A minibinder against the SUKH-3 domain protein: sixteen-letter codes aside, what does each side chain do?Target, a SUKH-3 domain-containing protein from bacteria: MYIKKLSREKQYLAFLQMAGWYEERKVDVSDYQTEAYNRYIKLTTKALNFIEEFTGLEPYIQFTYKDAGDEIFYDFDFNLNVEEASKCYSTKDYHAISKFAKEKCLCLGTLGYYYPGVLAISETGRLYLKHDYNDFVKEFLSMTEIIASELKTCDDLTAIRVAK
Starting binder, a minibinder of 77 residues: QRENFDFPAFFKDLRDLFKKYGISHDKAEEFHVGFQKLYKRNPNFTFSEADELFSEISDDPKAKEEFKEIAKKFDIR

Modelled complex:
Amino acid sequence: MYIKKLSREKQYLAFLQMAGWYEERKVDVSDYQTEAYNRYIKLTTKALNFIEEFTGLEPYIQFTYKDAGDEIFYDFDFNLNVEEASKCYSTKDYHAISKFAKEKCLCLGTLGYYYPGVLAISETGRLYLKHDYNDFVKEFLSMTEIIASELKTCDDLTAIRVAK
Amino acid sequence: QRENFDFPAFFKDLRDLFKKYGISHDKAEEFHVGFQKLYKRNPNFTFSEADELFSEISDDPKAKEEFKEIAKKFDIR
């Protein structure tokens, strides 16, 4: 039991690392800040810290699992950039996040596979994810929790590879 | 031959189609899986075979016509 859970947790970490994440990652966000300013988006401290760590990850990471003996693949989307974030503000999913959180949140872009969800962050650093195909908002404290939640239904997840 | 089929672009166009015609996530997932199994068994599958899969998730004539146009874009004949 615990060995399988540790194996899946290692797979989730490796998945994030394949997208370009690393411990204490802090990338240059000056272009992001310039584009946010030009779009009248005021970045909070929590949003900026998140963006410094997670912007610019590889947008398409292919992963696979087995379904009845067949290997099925999906493309996981890390579309966390100012252009995608700007488009999210006009969506029903962002409206649902704002209503759920009862506070203004900043959009961060989209995240997930197949039908990626809108990702947003509150001033206090809480993360909210909303997919268009369900009626609820998911709440998280970290990217690691998001990855675990998004991949938990892949029961036969046996391999992770970078999309080529 | 379709050895280098552009799955990301194809599925992106299909997701836009599914959203436009209100096709549920569950039905879209059925097509996603079914299409990959079809391709794996015979990369030179015909449009008729792909259209049969699409017909299992939608009978809307407009959705089927738009699916046909997407298939043409990706050389599914």

Nothing here comes from a laboratory: the structures are modelled, and each effect is called from a computed judgement of the interface.

The site on the target combines strands and loops. The strands supply Y60, Q62, D70, E71, I72, F73, Y74, D75, D77 and R161; the loops supply Y113, Y114, Y115, P116, D132, Y133, A163 and K164. It is rich in aromatic rings and acids, with a few positive charges at one edge.

The starting binder meets it with two helices. On helix 1, F7 packs against the target's F73, R15 reaches Y114 and Y115, and K19 pairs with D132. On helix 2, A28 sits against Y114 and Y115, H32 lies by Y74 and Y114 and hydrogen-bonds to the backbone of F73, Q36 covers I72 and F73, and K37 pairs with D67. This design is the first baseline.

Step 1.
Q: Three changes arrive together: K12R on helix 1, and A28G and E29Q on helix 2. K12 has no lasting target contact. A28 packs on the target's Y114 and Y115, and its backbone hydrogen-bonds to Y114. E29 only grazes Y74 and Y114. What happens?
A: The trio is predicted to stabilize the complex, and it becomes the baseline. G28 keeps its backbone bond to the target's Y114 but loses the packing. Q29 now hydrogen-bonds to Y74, and its backbone to Y114. A neutral, polar side chain probably suits these tyrosines, though the three effects cannot be separated.

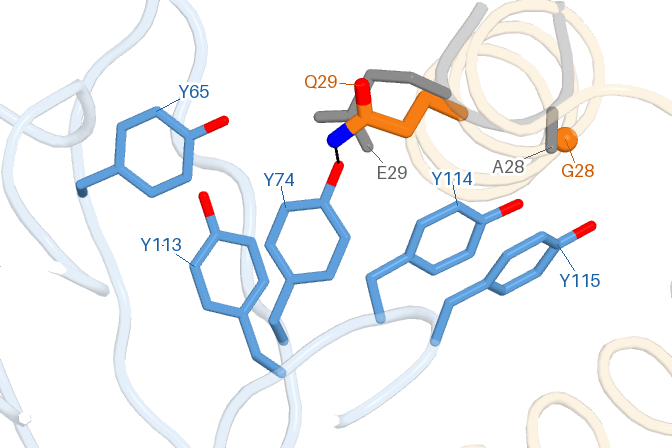
Binder changes E29Q and A28G beside the target's Y65, Y74, Y113, Y114 and Y115, with the old side chains gray, the new ones orange and the target's residues blue. Throughout, dashed lines are the polar contacts of just the one model drawn; only those that persist from model to model count as bonds in the text.

Step 2.
Q: P8T changes one residue near the start of helix 1. P8 has only a marginal contact with the target's D75. What does threonine do there?
A: Predicted affinity is higher, and T8 joins the baseline. It hydrogen-bonds to the target's D75 and packs against it. The likely reason is that threonine has a hydroxyl group to offer the acid, while proline's side chain has no polar group.

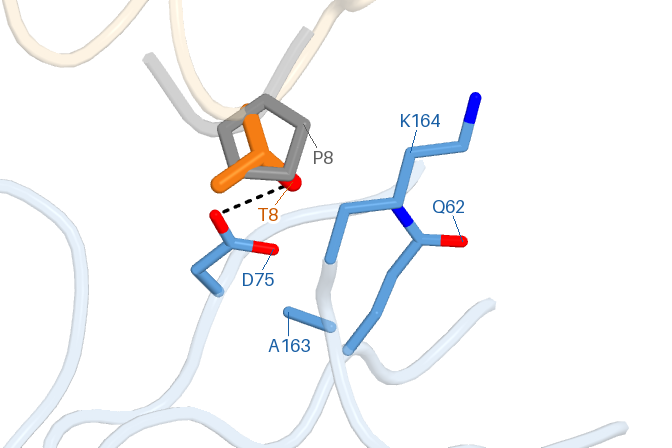
Binder change P8T beside the target's Q62, D75, A163 and K164.

Step 3.
Q: D6N, in the loop before helix 1, is paired with R15Q in helix 1. D6 is just within reach of the target's K164. R15 packs on Y114 and Y115 and hydrogen-bonds to the backbone of Y114. Does the pair matter?
A: The modelled interaction is essentially unchanged, so the baseline keeps D6 and R15. N6 has no lasting contact. Q15 still packs on the target's two tyrosines but drops the bond to the backbone of Y114. Perhaps the retained packing covers most of that loss.

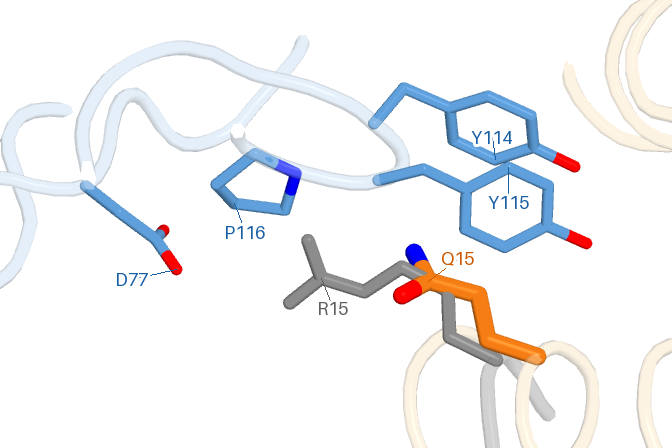
Binder change R15Q beside the target's D77, Y114, Y115 and P116.

Step 4.
Q: I23V sits in the loop between helices 1 and 2, and F54V in helix 3. The backbone of I23 hydrogen-bonds to the target's Y115; F54 does not touch the target. Where does the trimming lead?
A: The modelled interaction gets stronger, and both valines are carried forward. Yet V23 now only brushes the target's Y115, V54 touches nothing there, and the one gain is T8 packing on K164. These contacts do not explain the result well.

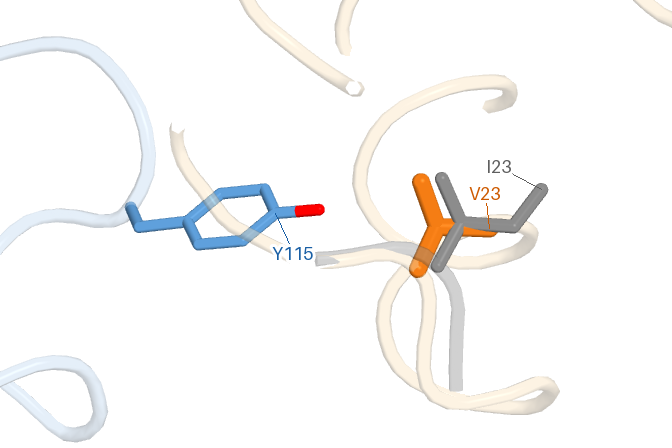
Binder change I23V beside the target's Y115.

Step 5.
Q: F7I, V23I and H32W come together. F7 packs on the target's F73, V23 brushes Y115, and H32 packs on Y74 and Y114 while bonding to the backbone of F73. Can larger or greasier side chains serve as well?
A: The trio is predicted to destabilize the complex strongly, and the baseline stands. I7 still packs on the target's F73, and I23 regains its backbone bond to Y115. W32 keeps the bond to F73 but loses Y114, and T8 loses both D75 and K164. Tryptophan's bulk may fit poorly, but no single change can be blamed.

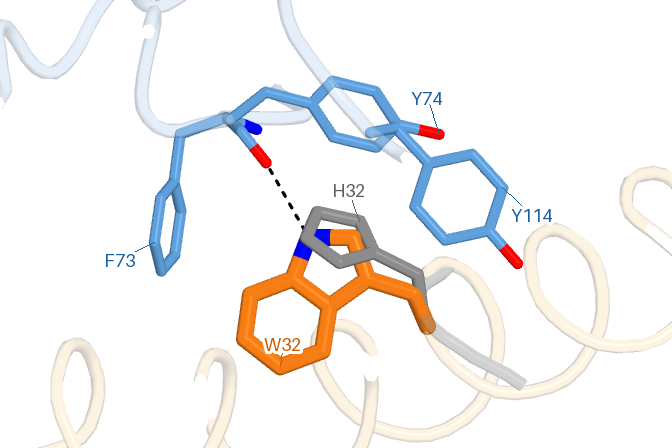
Binder change H32W beside the target's F73, Y74 and Y114.

Step 6.
Q: R12E in helix 1 is joined by K40L in helix 2. In the baseline, R12 packs on and hydrogen-bonds to the target's Y60, while K40 lies at the margin near E71. What if both positive charges go?
A: Predicted affinity is lower, and neither change is kept. E12 scarcely meets the target's Y60, and L40 is only marginally near D70. An acid at position 12 probably sits badly near the target's own acids, although K40L may share the cost.

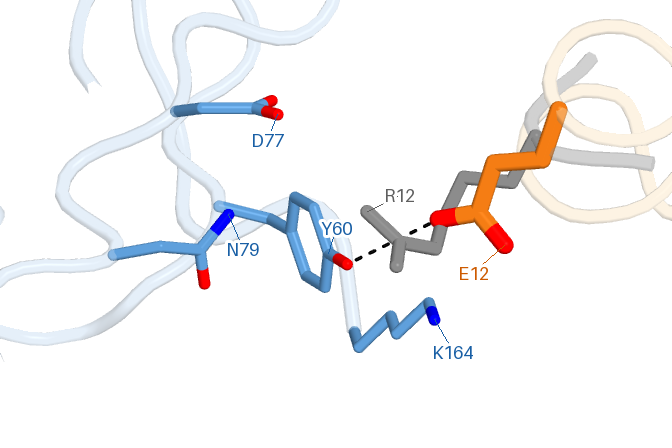
Binder change R12E beside the target's Y60, D77, N79 and K164.

Step 7.
Q: G28Y acts alone, placing a large ring in helix 2 where glycine's backbone hydrogen-bonds to the target's Y114. Is more surface worth having?
A: The change is expected to reduce affinity, so G28 stays. Y28 does pack on the target's Y114 and Y115, but the backbone bond is gone. The likely reading is that the ring is too bulky for this close approach.

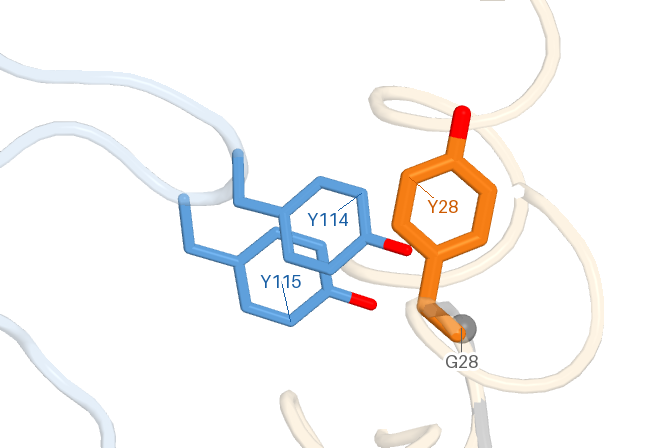
Binder change G28Y beside the target's Y114 and Y115.

Step 8.
Q: F11Y and K19L both fall in helix 1. F11 packs on the target's F73; K19 packs on Y115 and forms a salt bridge with D132. How does the pair fare?
A: The modelled interaction gets much weaker, and the baseline is untouched. Y11 hardly meets the target's F73. L19 still packs on Y115 but, having no charge, cannot pair with D132. That lost pairing may contribute, alongside the poorer contact at position 11.

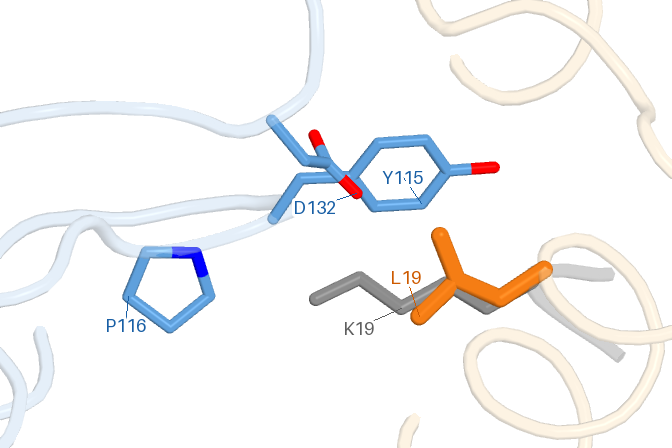
Binder change K19L beside the target's Y115, P116 and D132.

Step 9.
Q: F7E, on its own, swaps a ring that packs on the target's F73 for an acid. What follows?
A: It is predicted to destabilize the complex, and F7 remains. E7 still packs on the target's F73, but T8 loses D75 and K164, and K19 loses D132; R12 gains a salt bridge with D75. A negative charge is probably unwelcome near the target's acidic strands.

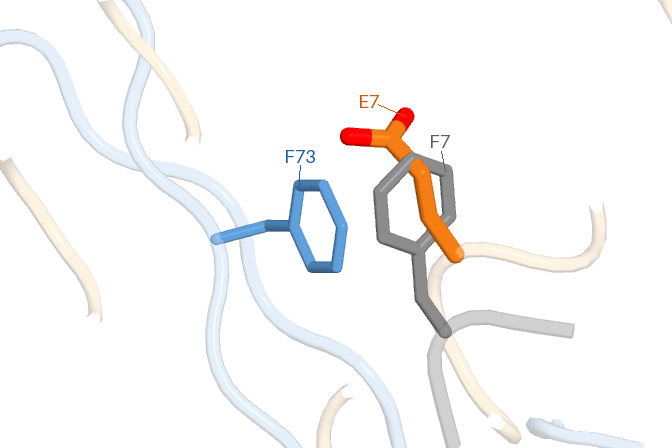
Binder change F7E beside the target's F73.

Step 10.
Q: T8P, V23I and Q29E are made together. T8 hydrogen-bonds to the target's D75 and packs on D75 and K164. V23 brushes Y115. Q29 bonds to Y74, packs on Y114 and has a backbone bond to Y114. What is the effect?
A: Predicted affinity falls steeply, and all three are dropped. P8 is barely in touch with the target's D75, and E29 keeps only its packing on Y114, while I23 regains a backbone bond to Y115. Losing polar partners at positions 8 and 29 likely hurts, in shares that cannot be told apart.

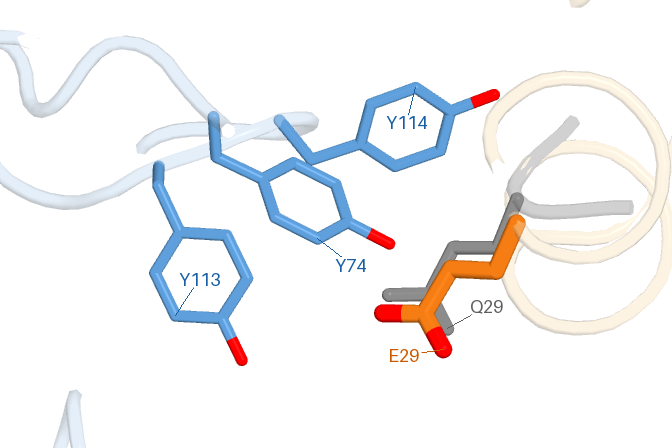
Binder change Q29E beside the target's Y74, Y113 and Y114.

Step 11.
Q: H32Q and Q36P both alter helix 2. H32 touches the target's Y74 and Y114 and bonds to the backbone of F73; Q36 packs on I72 and F73 and also bonds to that backbone. Does the helix still do its job?
A: The complex is predicted to be greatly destabilized, and the baseline holds. The model no longer places either residue reliably, so new contacts cannot be read. Proline commonly disrupts helices, which makes Q36P a plausible culprit, though this pair does not prove it.

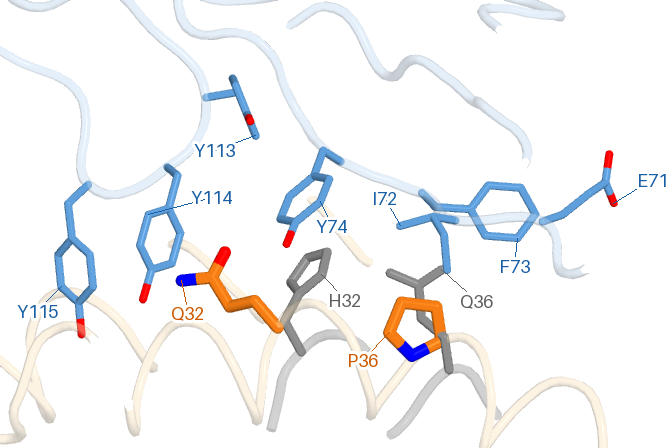
Binder changes H32Q and Q36P beside the target's E71, I72, F73, Y74, Y113, Y114 and Y115.

Step 12.
Q: H32T and K40E change helix 2 again. H32 has the same three partners as before, and K40 is marginally near the target's E71. What do a smaller side chain and a reversed charge bring?
A: The modelled interaction is far weaker, and both are set aside. T32 reaches only the target's Y74, and E40 lies close to D70, an acid near an acid. Lost reach and repulsion are both reasonable suspects.

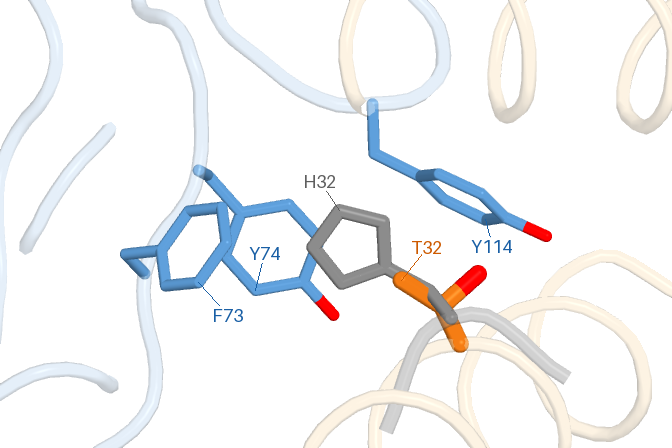
Binder change H32T beside the target's F73, Y74 and Y114.

Step 13.
Q: F18W, K19H and H32F arrive at once. F18 skims the target's Y114 and Y115, K19 packs on Y115 and pairs with D132, and H32 holds Y74, Y114 and the backbone of F73. Will other rings do?
A: The trio is expected to reduce affinity sharply, so the baseline stays. W18 still only skims the target's tyrosines, and H19 keeps Y115 and hydrogen-bonds to D132. F32 keeps just Y74. Phenylalanine has no polar group to replace histidine's bond to F73, a likely part of the loss.

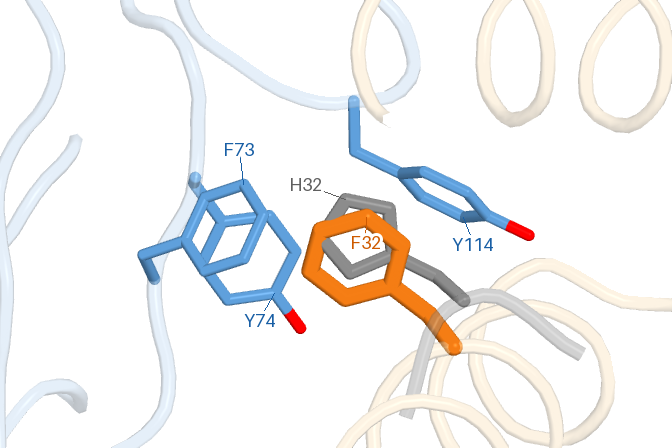
Binder change H32F beside the target's F73, Y74 and Y114.

Step 14.
Q: F7Q and F11V replace two rings of helix 1, both packed on the target's F73. Can the helix spare them?
A: The pair is predicted to stabilize the complex, and both changes enter the baseline. Q7 and V11 still pack on the target's F73. T8 trades D75 and K164 for hydrogen bonds to Q62 and R161, R12 forms a salt bridge with D75, and K19 loses D132. The new polar contacts may outweigh the lost ones, but neither change can claim the credit.

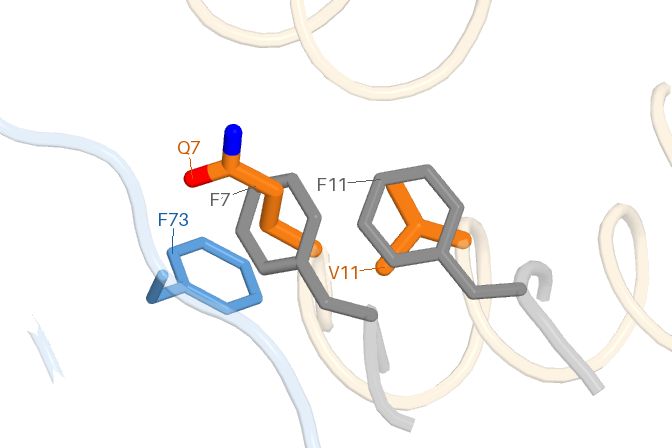
Binder changes F7Q and F11V beside the target's F73.

Step 15.
Q: V11I and R12V are neighbors in helix 1. V11 packs on the target's F73; R12 packs on Y60 and pairs with D75. What does the extra grease do?
A: Predicted affinity drops a long way, and V11 and R12 are retained. I11 has no lasting contact, and V12 is only marginally near the target's D75. T8 also loses R161, and R15 loses the backbone of Y114. Removing the positive charge beside D75 is a likely cause, with V11I possibly adding to it.

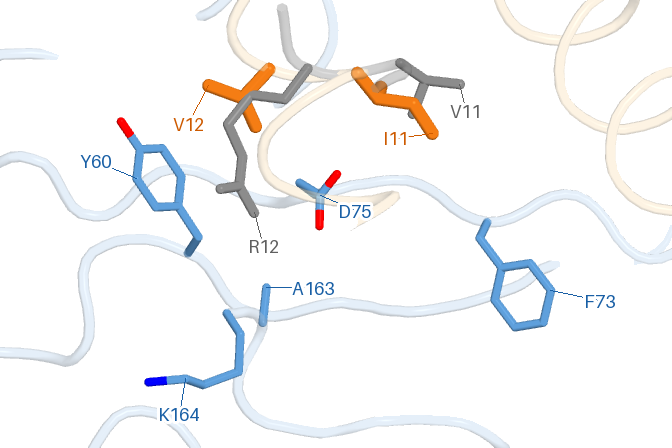
Binder changes R12V and V11I beside the target's Y60, F73, D75, A163 and K164.

Step 16.
Q: H32Q is now tried without a partner. H32 still packs on the target's Y74 and Y114 and bonds to the backbone of F73. Can glutamine stand in?
A: There is no real shift in predicted affinity, and the baseline keeps H32. Q32 packs on the target's Y74 and Y114 but loses the bond to F73. K19 regains D132, while Q29 loses its bond to Y74. Similar packing and offsetting polar contacts may explain the tie.

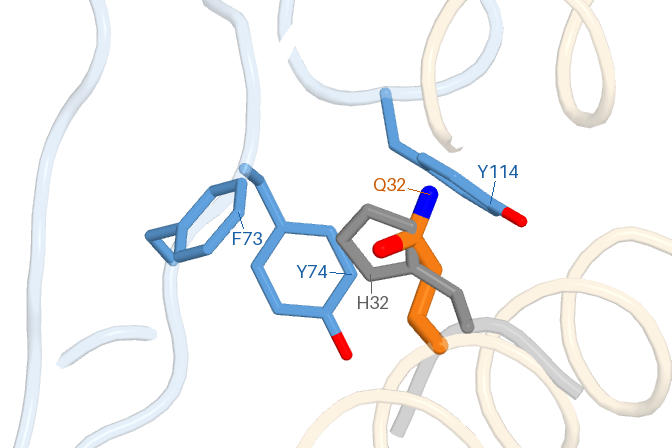
Binder change H32Q beside the target's F73, Y74 and Y114.

The overall best is therefore the baseline from step 14, whose interface is predicted to be far stronger than the starting design's. It carries F7Q, P8T, F11V, K12R, I23V, A28G, E29Q and F54V.
Final binder: QRENFDQTAFVRDLRDLFKKYGVSHDKGQEFHVGFQKLYKRNPNFTFSEADELVSEISDDPKAKEEFKEIAKKFDIR

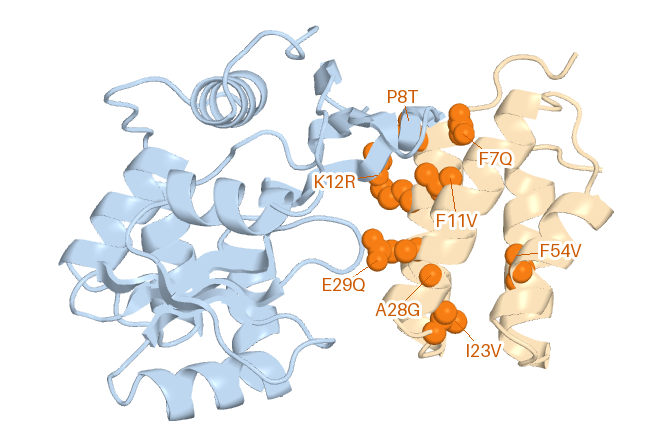
The whole final complex, with the target pale blue, the binder pale orange and the side chains that differ from the start shown as orange spheres.

What does this target want from a binder? The predictions favor a polar helix 1 near the acidic strands. Position 8 wants a small hydroxyl side chain rather than proline, and position 12 a positive charge: acidic and greasy replacements both came in weaker sets. Position 7 accepts glutamine alongside V11, but an acid there is unfavorable by itself. Lysine remains the choice at 19, since leucine and histidine appeared only in losing sets, yet its pairing with the target's D132 is not essential: the best model lacks it.

On helix 2, position 28 should stay small so the backbone can approach the target's Y114. Position 29 favors neutral glutamine over an acid, though only grouped changes say so. Position 32 needs a side chain that packs on both Y74 and Y114; histidine and glutamine do, while the tryptophan, threonine and phenylalanine versions lose Y114 and fall in weaker sets. Q36 covers I72 and F73, and proline is best avoided there. Above all, the predictions warn against added acids facing this acidic surface, and against bulk or grease that costs a polar contact.